# Side-chain substitutions in a nanobody against a TfoX C-terminal domain-containing protein

The target is a TfoX C-terminal domain-containing protein, and the sequence used here may represent just one domain of it. The site considered is largely helical and mixes charged, polar and hydrophobic side chains.

Target sequence: MDRLSKLPNIGKVLEEKLIDAGVKNADELKVIGSKEAFIKIKNIDDTSCYNMLCALEGAIQGVRWHELSQDIKQDLKFFFQSLK

The binder is a 124-residue nanobody (VHH), whose framework supports three variable loops, CDR1, CDR2 and CDR3.

Starting sequence: DVQLVESGGGLVQAGGSLRLSCAASGFTFNDYIIYWGRQAPGKGREWVSGIVGWLDRPAYASSVKGRFTISRDNAKNTLYLQMNNLKPEDTALYYCARSDHSRGGSPYRYRIHWGQGTQVTVSS

This is the structural model for those sequences.
């Protein structure tokens, strides 16, 4: 199973947050998706933010989060705002 | 198979109102994020308002909050946008969109399905 930190945008801190939230490896992250993974982190960590959500989606797509299309960034922004 | 058809656009003076409709077919609203976006001339697409289907909670961009109201009619599979106190800056092609629901964007393909749009023009 591939480690989370092998994915783009996922450093040691985000890897630990994912593991603490029950997402143990890259395959599990890809199966549940960025939005569900973000919800799991938000439930145990009040420092979660929009940039973290973008980092998760970029990791799944294999790109730096800055390289996500504007349409995807806007869709993720809408989702993030709906959680407040 | 998924189809989104917008209507209700037109020419209106500043301060006026319009109501947009989005008739959807090929899916039901419950498991999807359905929203309104817009594209002004020479600009990229931007999000306006939407409903996260499984949360049943409307949300709005800050530029339209208090002026626009989103709603839906599940029996007619139709999404609505009531736009009040329109401003020239609201001039754009308005379209509805469905984001794929495979738990945050599917394992390998993240798609947004767009309608063709309806033009809203607000004159000063």
């Amino acid at each position: 199973m591939d480690r989370l930190s092998k994915l783009p945008n996922i450093g040691k801190v985000l890897e630990e947050k994912l593991i603490d939230a029950g997402v143990k490896n890259a395959d599990e992250l890809k199966v549940i998706g960025s939005k569900e993974a973000f919800i799991k982190i938000k439930n145990i960590d009040d420092t979660s933010c929009y940039n973290m959500l973008c980092a998760l989606e970029g990791a799944i797509q294999g790109v730096r989060w800055h390289e996500l299309s504007q349409d995807i960034k806007q869709d993720l922004k809408f989702f993030f705002q709906s959680l407040k | 198979d998924v189809q989104l058809v917008e209507s209700g656009g037109g020419l209106v003076q500043a301060g006026g109102s319009l109501r947009l409709s989005c008739a959807a077919s090929g899916f039901t609203f419950n498991d999807y994020i359905i929203y309104w976006g817009r594209q002004a001339p020479g600009k990229g697409r931007e999000w306006v308002s939407g409903i996260v289907g499984w949360l049943d909670r409307p949300a709005y961009a800050s530029s339209v909050k208090g002026r626009f109201t989103i709603s839906r009619d599940n029996a007619k599979n139709t999404l609505y946008l009531q736009m009040n106190n329109l401003k020239p800056e609201d001039t754009a092609l308005y379209y509805c969109a469905r984001s794929d629901h495979s738990r945050g964007g599917s394992p390998y393909r993240y798609r947004i399905h767009w309608g063709q749009g309806t033009q809203v023009t607000v004159s000063s």

Residues are numbered sequentially along each chain, not by an antibody scheme. No experiment underlies the structures or binding outcomes described here; all are computed predictions. Each variant is built on the running best and compared with it, beginning with the starting design, which has no reliably modelled position on the target.

## R109Y/Y110T

Against the starting design, R109Y/Y110T is predicted to bind more strongly. A defined complex emerges, with CDR3 residue Tyr109 resting against target Gln61. Binder Thr110 hydrogen-bonds to target Glu57 through both backbone and side chain and contacts target Ile72. Threonine, with a hydroxyl and a methyl group, plausibly suits this pairing of acidic and aliphatic neighbours, although the variant does not separate the two substitutions. Both are carried forward.

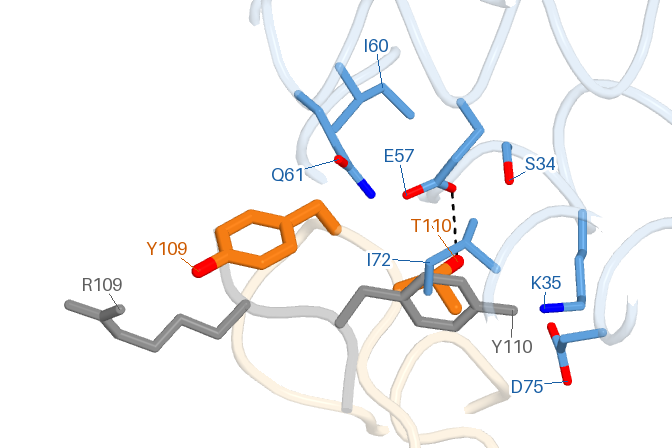
R109Y/Y110T near target Glu57, Gln61 and Ile72, with old side chains in gray, new ones in orange and target residues in blue. Throughout, dashed lines are the polar contacts of just the one model drawn; the discussion ignores those that don't recur across predictions.

## Y35L/Y109D

According to the model, Y35L/Y109D likely diminishes binding, and it is not retained. In the running best, CDR1 residue Tyr35 lies against target Phe78, and binder Tyr109 against target Gln61. With both rings removed, the nanobody cannot be placed reliably. Lost aromatic packing, the new negative charge or both could be responsible.

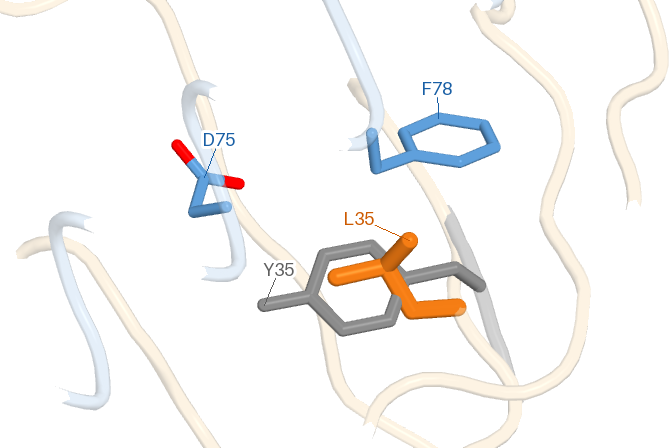
Y35L beside target Asp75 and Phe78.

## Y109S/T110H

Y109S/T110H makes predicted binding weaker and is set aside. No well-defined complex remains. Serine offers less surface than tyrosine to target Gln61, while the histidine ring may not reproduce the fit of threonine against target Glu57 and Ile72. Their separate costs are unresolved.

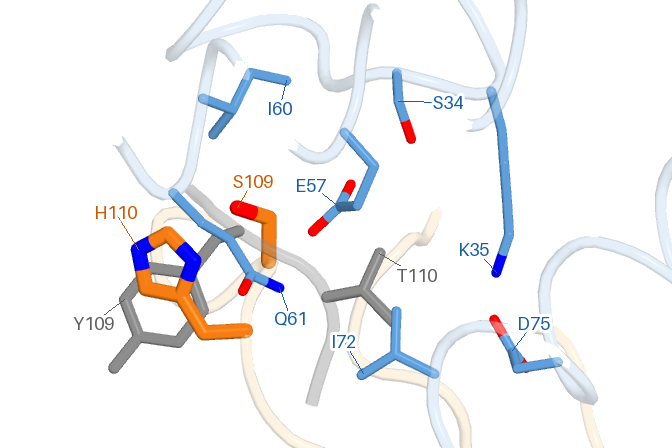
Y109S/T110H with target Glu57, Gln61 and Ile72.

## G50L/R103N

The sequence containing G50L/R103N is expected to bind far more loosely and is dropped. Beforehand, Gly50 in CDR2 only grazes target Phe78, as Arg103 in CDR3 does target Glu36; afterwards, the binding geometry is uncertain. Such marginal contacts do not explain so large a loss. Leucine may crowd the space that glycine leaves open, or removing arginine may reduce electrostatic attraction.

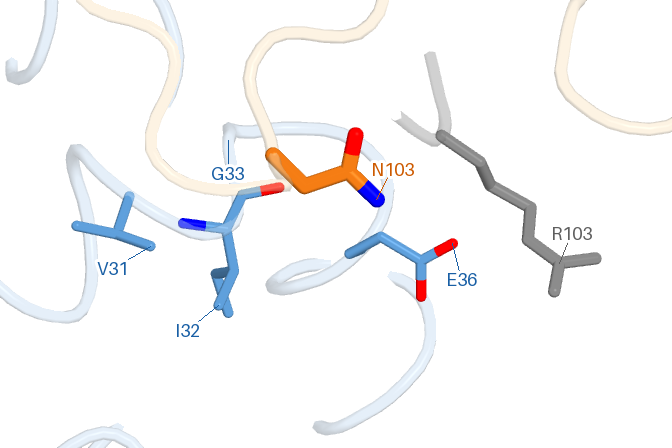
R103N, overlaid on the earlier design's pose, near target Ile32 and Glu36.

## T110S

Modelled with the target, the T110S variant appears to be a weaker binder, so Thr110 stays. Serine keeps a hydroxyl that could bond to target Glu57 but lacks the methyl group, and the complex loses its definition. This suggests that a hydroxyl alone is insufficient: the branched side chain may supply packing against target Ile72 or hold the hydrogen-bonding groups in position.

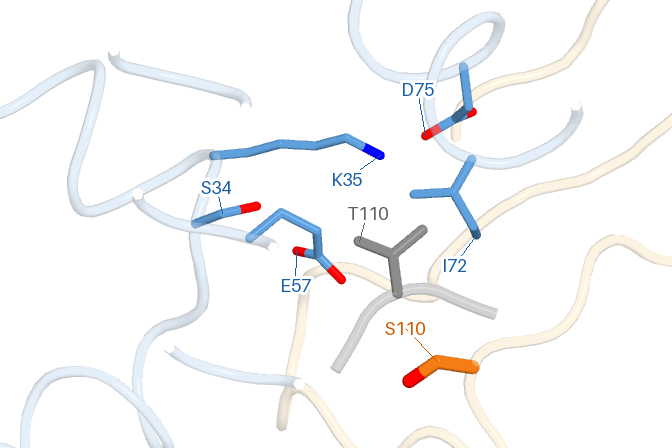
T110S with target Lys35, Glu57 and Ile72.

## W54D/H101W

Relative to the running best, W54D/H101W is computed to be weaker and is not kept. CDR2 residue Trp54 previously brushes target Glu36 and Phe79, while CDR3 residue His101 lies along target Gly33, Ser34 and Lys35. The variant has no dependable placement. Aspartate could be repelled by the nearby glutamate, and tryptophan could be too large for the space that histidine occupies.

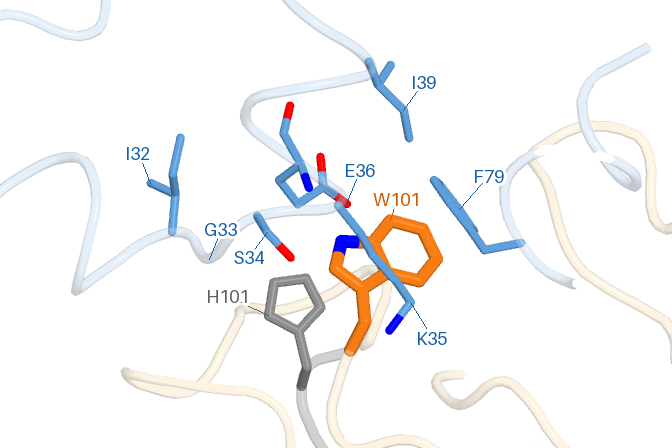
H101W, superimposed on the earlier design's pose, beside target Gly33, Ser34 and Lys35.

## Y35F

The model indicates that Y35F likely diminishes binding greatly, and Tyr35 is retained. Phenylalanine preserves the ring that meets target Phe78, yet no convincing complex forms. Since only the hydroxyl is removed, ring packing alone cannot account for the preference. A polar interaction with nearby target Asp75 is a reasonable inference.

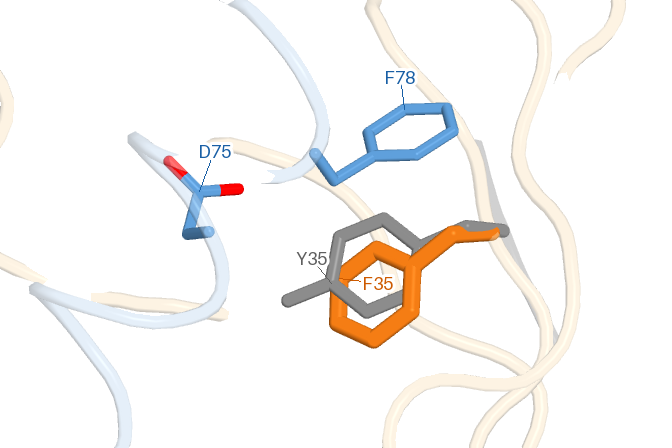
Y35F, laid onto the earlier design's pose, with target Asp75 and Phe78.

## I51L

I51L makes modelled binding weaker and is not adopted. This CDR2 position exchanges a glancing contact with target Phe78 for an equally faint one with target Ser82, and binder Tyr108 loses its packing against target Ile60. Because the substituted residue hardly engages the target, moving its branch point may act indirectly, through the nanobody's own packing.

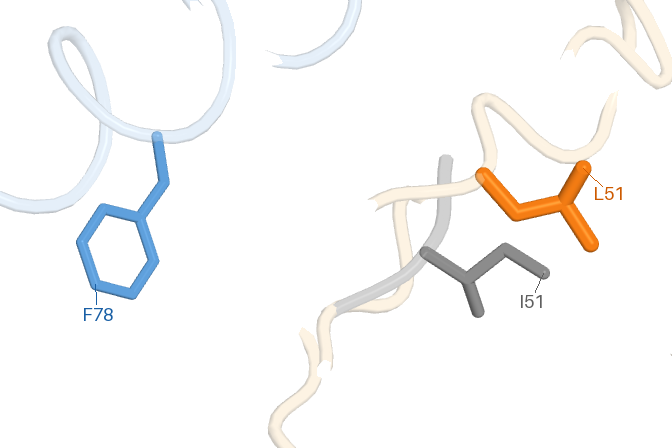
I51L near target Phe78.

## G105S

The sequence containing G105S is predicted to bind more loosely, so glycine remains. Gly105 in CDR3 has no persistent target contact, whereas serine meets target Gly33. Binder His101 also gains a hydrogen bond to target Lys35, but binder Tyr108 parts from target Ile60. The added contacts bring no net benefit, perhaps because glycine permits a loop conformation that serine strains.

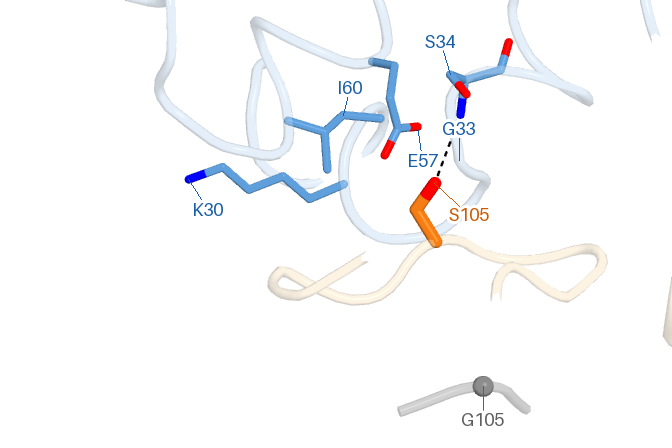
G105S, with the old binder laid onto the new pose, near target Gly33, Ser34 and Ile60.

## H101D/T110Y

In the modelled complex, the H101D/T110Y variant seems a weaker binder, and it is discarded. Binder Asp101 keeps only target Lys35 among the partners of histidine. Binder Tyr110 lies against target Glu57, Ile72 and Asp75 and hydrogen-bonds to the last, giving up the bonds that threonine makes to Glu57.

The nanobody also shifts. Its Ser102 now bonds to target Glu57 and its Arg103 meets target Ile32, while its Tyr108 and Tyr109 lose target Lys30, Ile60 and Gln61. The rearranged CDR3 apparently fits less well, though either substitution could be the cause.

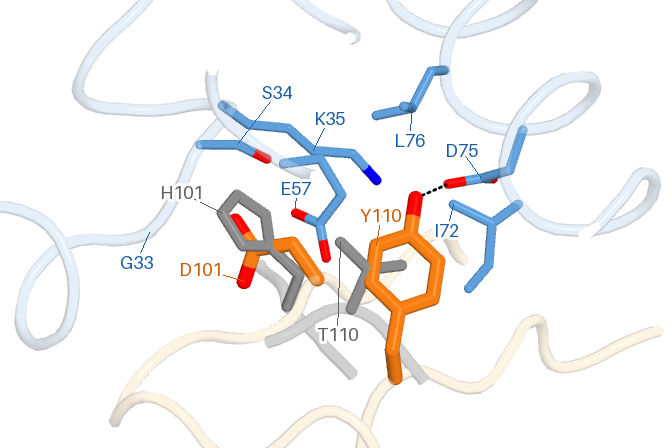
H101D/T110Y with target Lys35, Glu57, Ile72 and Asp75.

## W54R/Y108D

Compared with the running best, W54R/Y108D is predicted to be weaker and is left behind. It removes the light contacts of binder Trp54 with target Glu36 and Phe79 and the packing of binder Tyr108 against target Lys30 and Ile60, leaving the orientation unresolved. Each new charge could in principle complement a target neighbour, but this seemingly does not make up for losing two aromatic side chains.

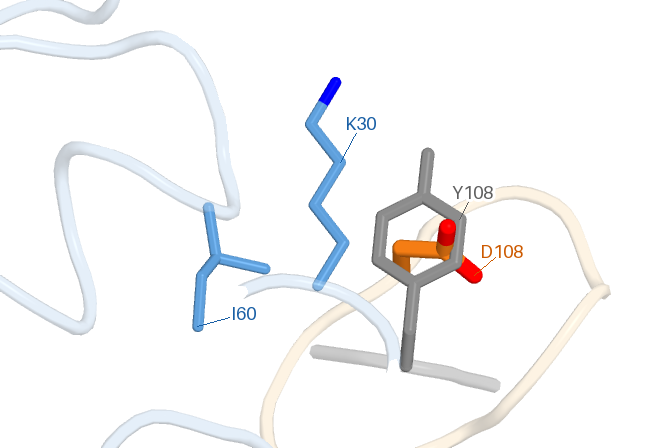
Y108D beside target Lys30 and Ile60.

## I33M

By the model's account, I33M likely enhances binding, and it joins the running best. Methionine at this CDR1 position touches the same target residues as isoleucine, namely Lys35, Phe78 and Phe79, while binder Tyr108 loses contact with target Ile60. The contacts therefore do not explain the gain. A longer, flexible side chain with a polarizable sulfur may settle more closely against the two rings.

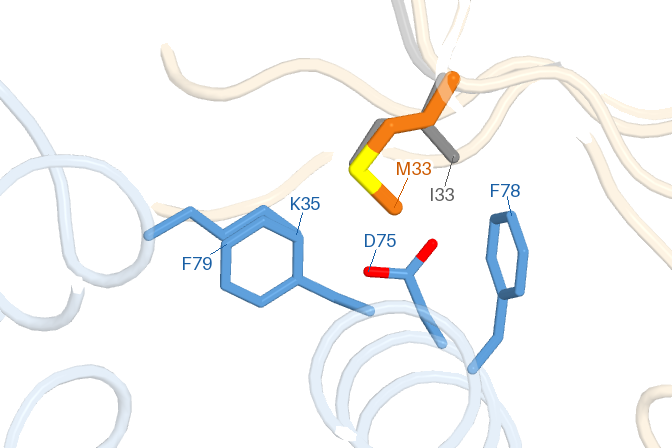
I33M with target Lys35, Phe78 and Phe79.

## Y109R

Y109R leaves predicted binding about the same, and the running best keeps Tyr109. The restored arginine lies against target Gln61 just as tyrosine does, so either large side chain seems adequate. This reversion suggests that Y110T supplies most of the benefit of R109Y/Y110T.

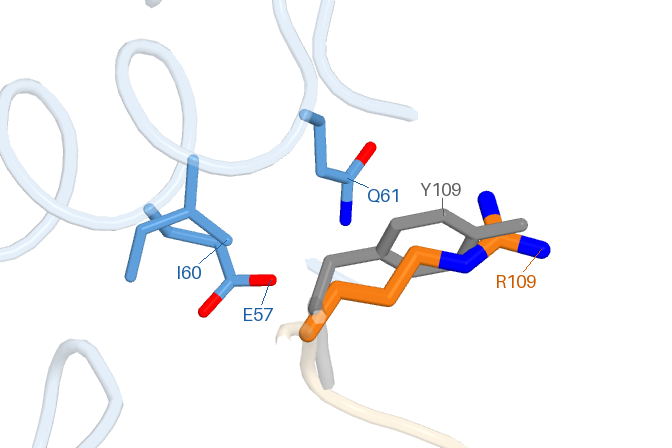
Y109R near target Glu57, Ile60 and Gln61.

## T110Y

The sequence containing T110Y is expected to bind more loosely, and threonine is kept. In the current running best, Thr110 hydrogen-bonds to target Lys35 as well as Glu57. Tyrosine retains the Lys35 bond, adds one to target Asp75 and spreads across target Glu57, Ile72, Asp75 and Leu76, but no longer bonds to Glu57.

Elsewhere, binder Arg57, Gly104 and Tyr108 gain hydrogen bonds to target Leu83, Val31 and Glu57, respectively. Binder Tyr35 and Tyr108 lose their packing against target Asp75 and Lys30, and the backbone of binder Trp47 loses its bond to target Gln74. The bulky ring thus appears to disturb an arrangement that compact threonine supports.

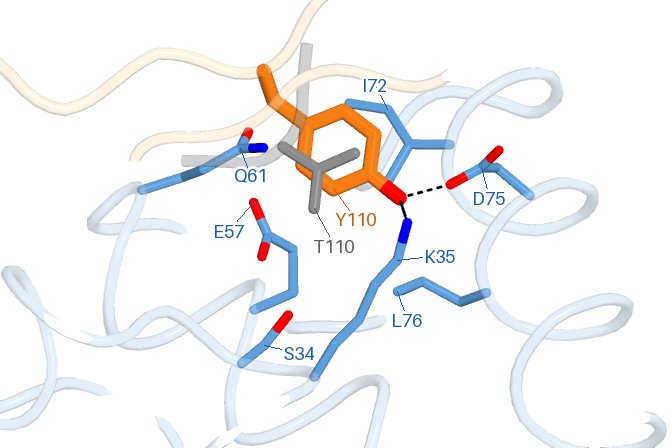
T110Y among target Lys35, Glu57, Ile72, Asp75 and Leu76.

## V52I/H101A

As modelled, the V52I/H101A variant appears to bind more weakly and is not carried forward. In CDR2, isoleucine preserves the contact of valine with target Phe78 and also reaches target Ser82. Binder His101 has no consistent partner in this background, and alanine only skims target Lys35. These contacts offer no clear reason for the decline.

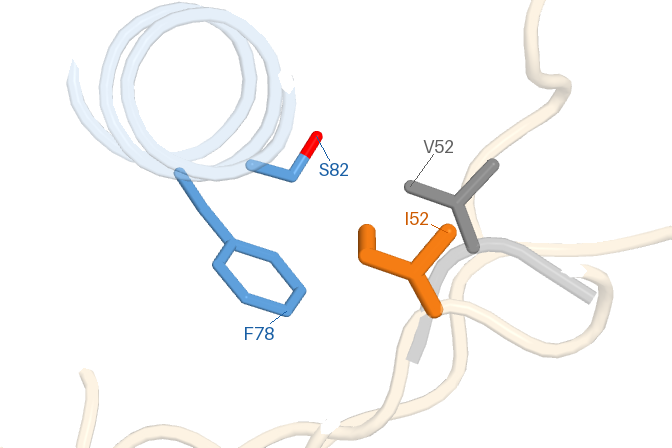
V52I beside target Phe78 and Ser82.

## V52W/T110N

Against the running best, V52W/T110N is computed to be far weaker and is rejected. The model finds no trustworthy arrangement of the two proteins. Tryptophan may be too bulky where binder Val52 meets target Phe78, and asparagine may fail to match the bonding and packing of binder Thr110 with target Lys35, Glu57 and Ile72.

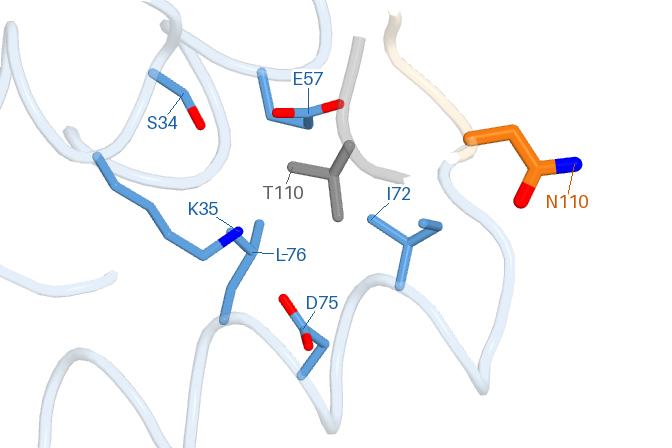
T110N, overlaid on the earlier design's pose, with target Lys35, Glu57 and Ile72.

## I51L in the I33M background

The prediction is that I51L, now alongside Met33, likely diminishes binding sharply, so Ile51 stays. Both isomers make only faint contact with target Phe78, but the variant loses the backbone hydrogen bond from framework residue Trp47 to target Gln74. An unfavorable result in both backgrounds supports a structural role for the isoleucine.

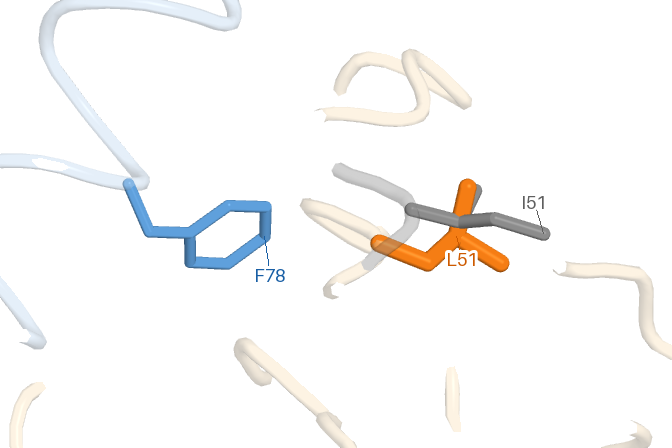
I51L shown with target Phe78.

## V52L/R57L

V52L/R57L makes predicted binding much weaker and is not retained. In the running best, binder Val52 rests on target Phe78 and its CDR2 neighbour Arg57 hydrogen-bonds to the backbone of target Ser82; the variant cannot be positioned with confidence. A leucine side chain cannot donate that bond, and may also fit poorly in place of the smaller valine.

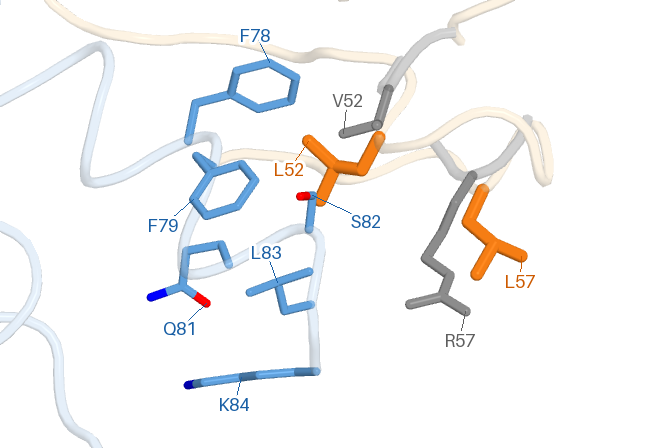
V52L/R57L, laid onto the earlier design's pose, near target Phe78, Ser82 and Leu83.

## P58I

The sequence containing P58I is predicted to bind far more tightly and becomes the running best. Neither proline nor isoleucine at this CDR2 position maintains contact with the target, but nearby binder residues gain interactions: Val52 with target Phe79, Arg57 with target Ser82, and Trp54 through a hydrogen bond to target Glu36. Replacing proline relaxes a backbone constraint, which may let the loop seat more closely.

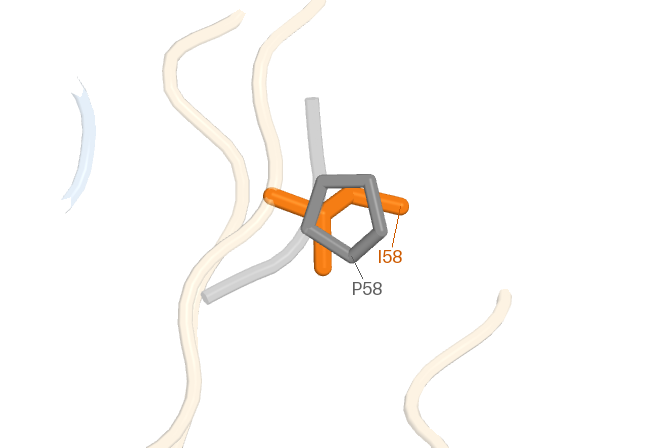
P58I, with no target residue close enough to be drawn.

## I33M/P58I/R109Y/Y110T and the target's preferences

The best design overall combines I33M/P58I/R109Y/Y110T. It has a confidently modelled interface and is predicted to bind far better than the starting design.

Final sequence: DVQLVESGGGLVQAGGSLRLSCAASGFTFNDYMIYWGRQAPGKGREWVSGIVGWLDRIAYASSVKGRFTISRDNAKNTLYLQMNNLKPEDTALYYCARSDHSRGGSPYYTRIHWGQGTQVTVSS

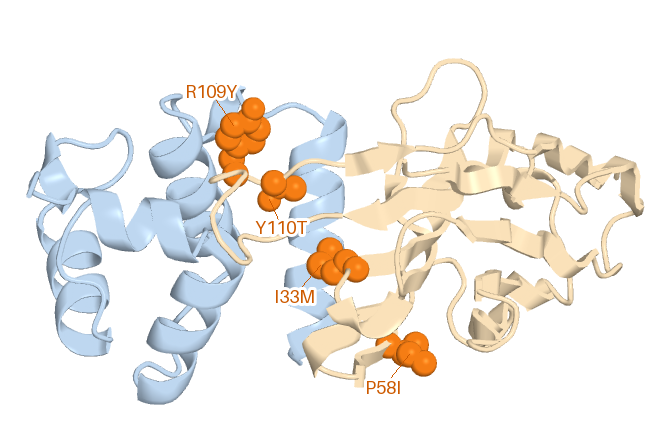
The whole final complex, with the target in pale blue, the binder in pale orange and the side chains of I33M/P58I/R109Y/Y110T as orange spheres.

The predictions favor a hydrophobic cover for target Phe78 and Phe79, supplied by binder Met33, Tyr35, Trp47, Val52, Trp54 and Ala59. Methionine is preferred to isoleucine at binder position 33, and position 35 needs its tyrosine hydroxyl, which bonds to target Asp75 in the final model. Larger residues at binder position 52 all fare worse, although each is accompanied by a second substitution.

Polar contacts surround this patch. Binder position 110 favors threonine, which bonds to target Lys35 and Glu57 while touching Ile72, whereas binder position 109 accepts tyrosine or arginine. Binder Arg57 bonds to the backbone of target Ser82 and Leu83, and framework Arg45 forms a salt bridge with target Asp71, though neither contribution is tested alone.

Behind the contacts, the predictions favor binder Ile51, Ile58 and Gly105, probably for the loop shapes they allow. They argue against leucine at 51, proline at 58, serine at 105, phenylalanine at 35, and serine or tyrosine at 110, even where such a residue adds contacts of its own.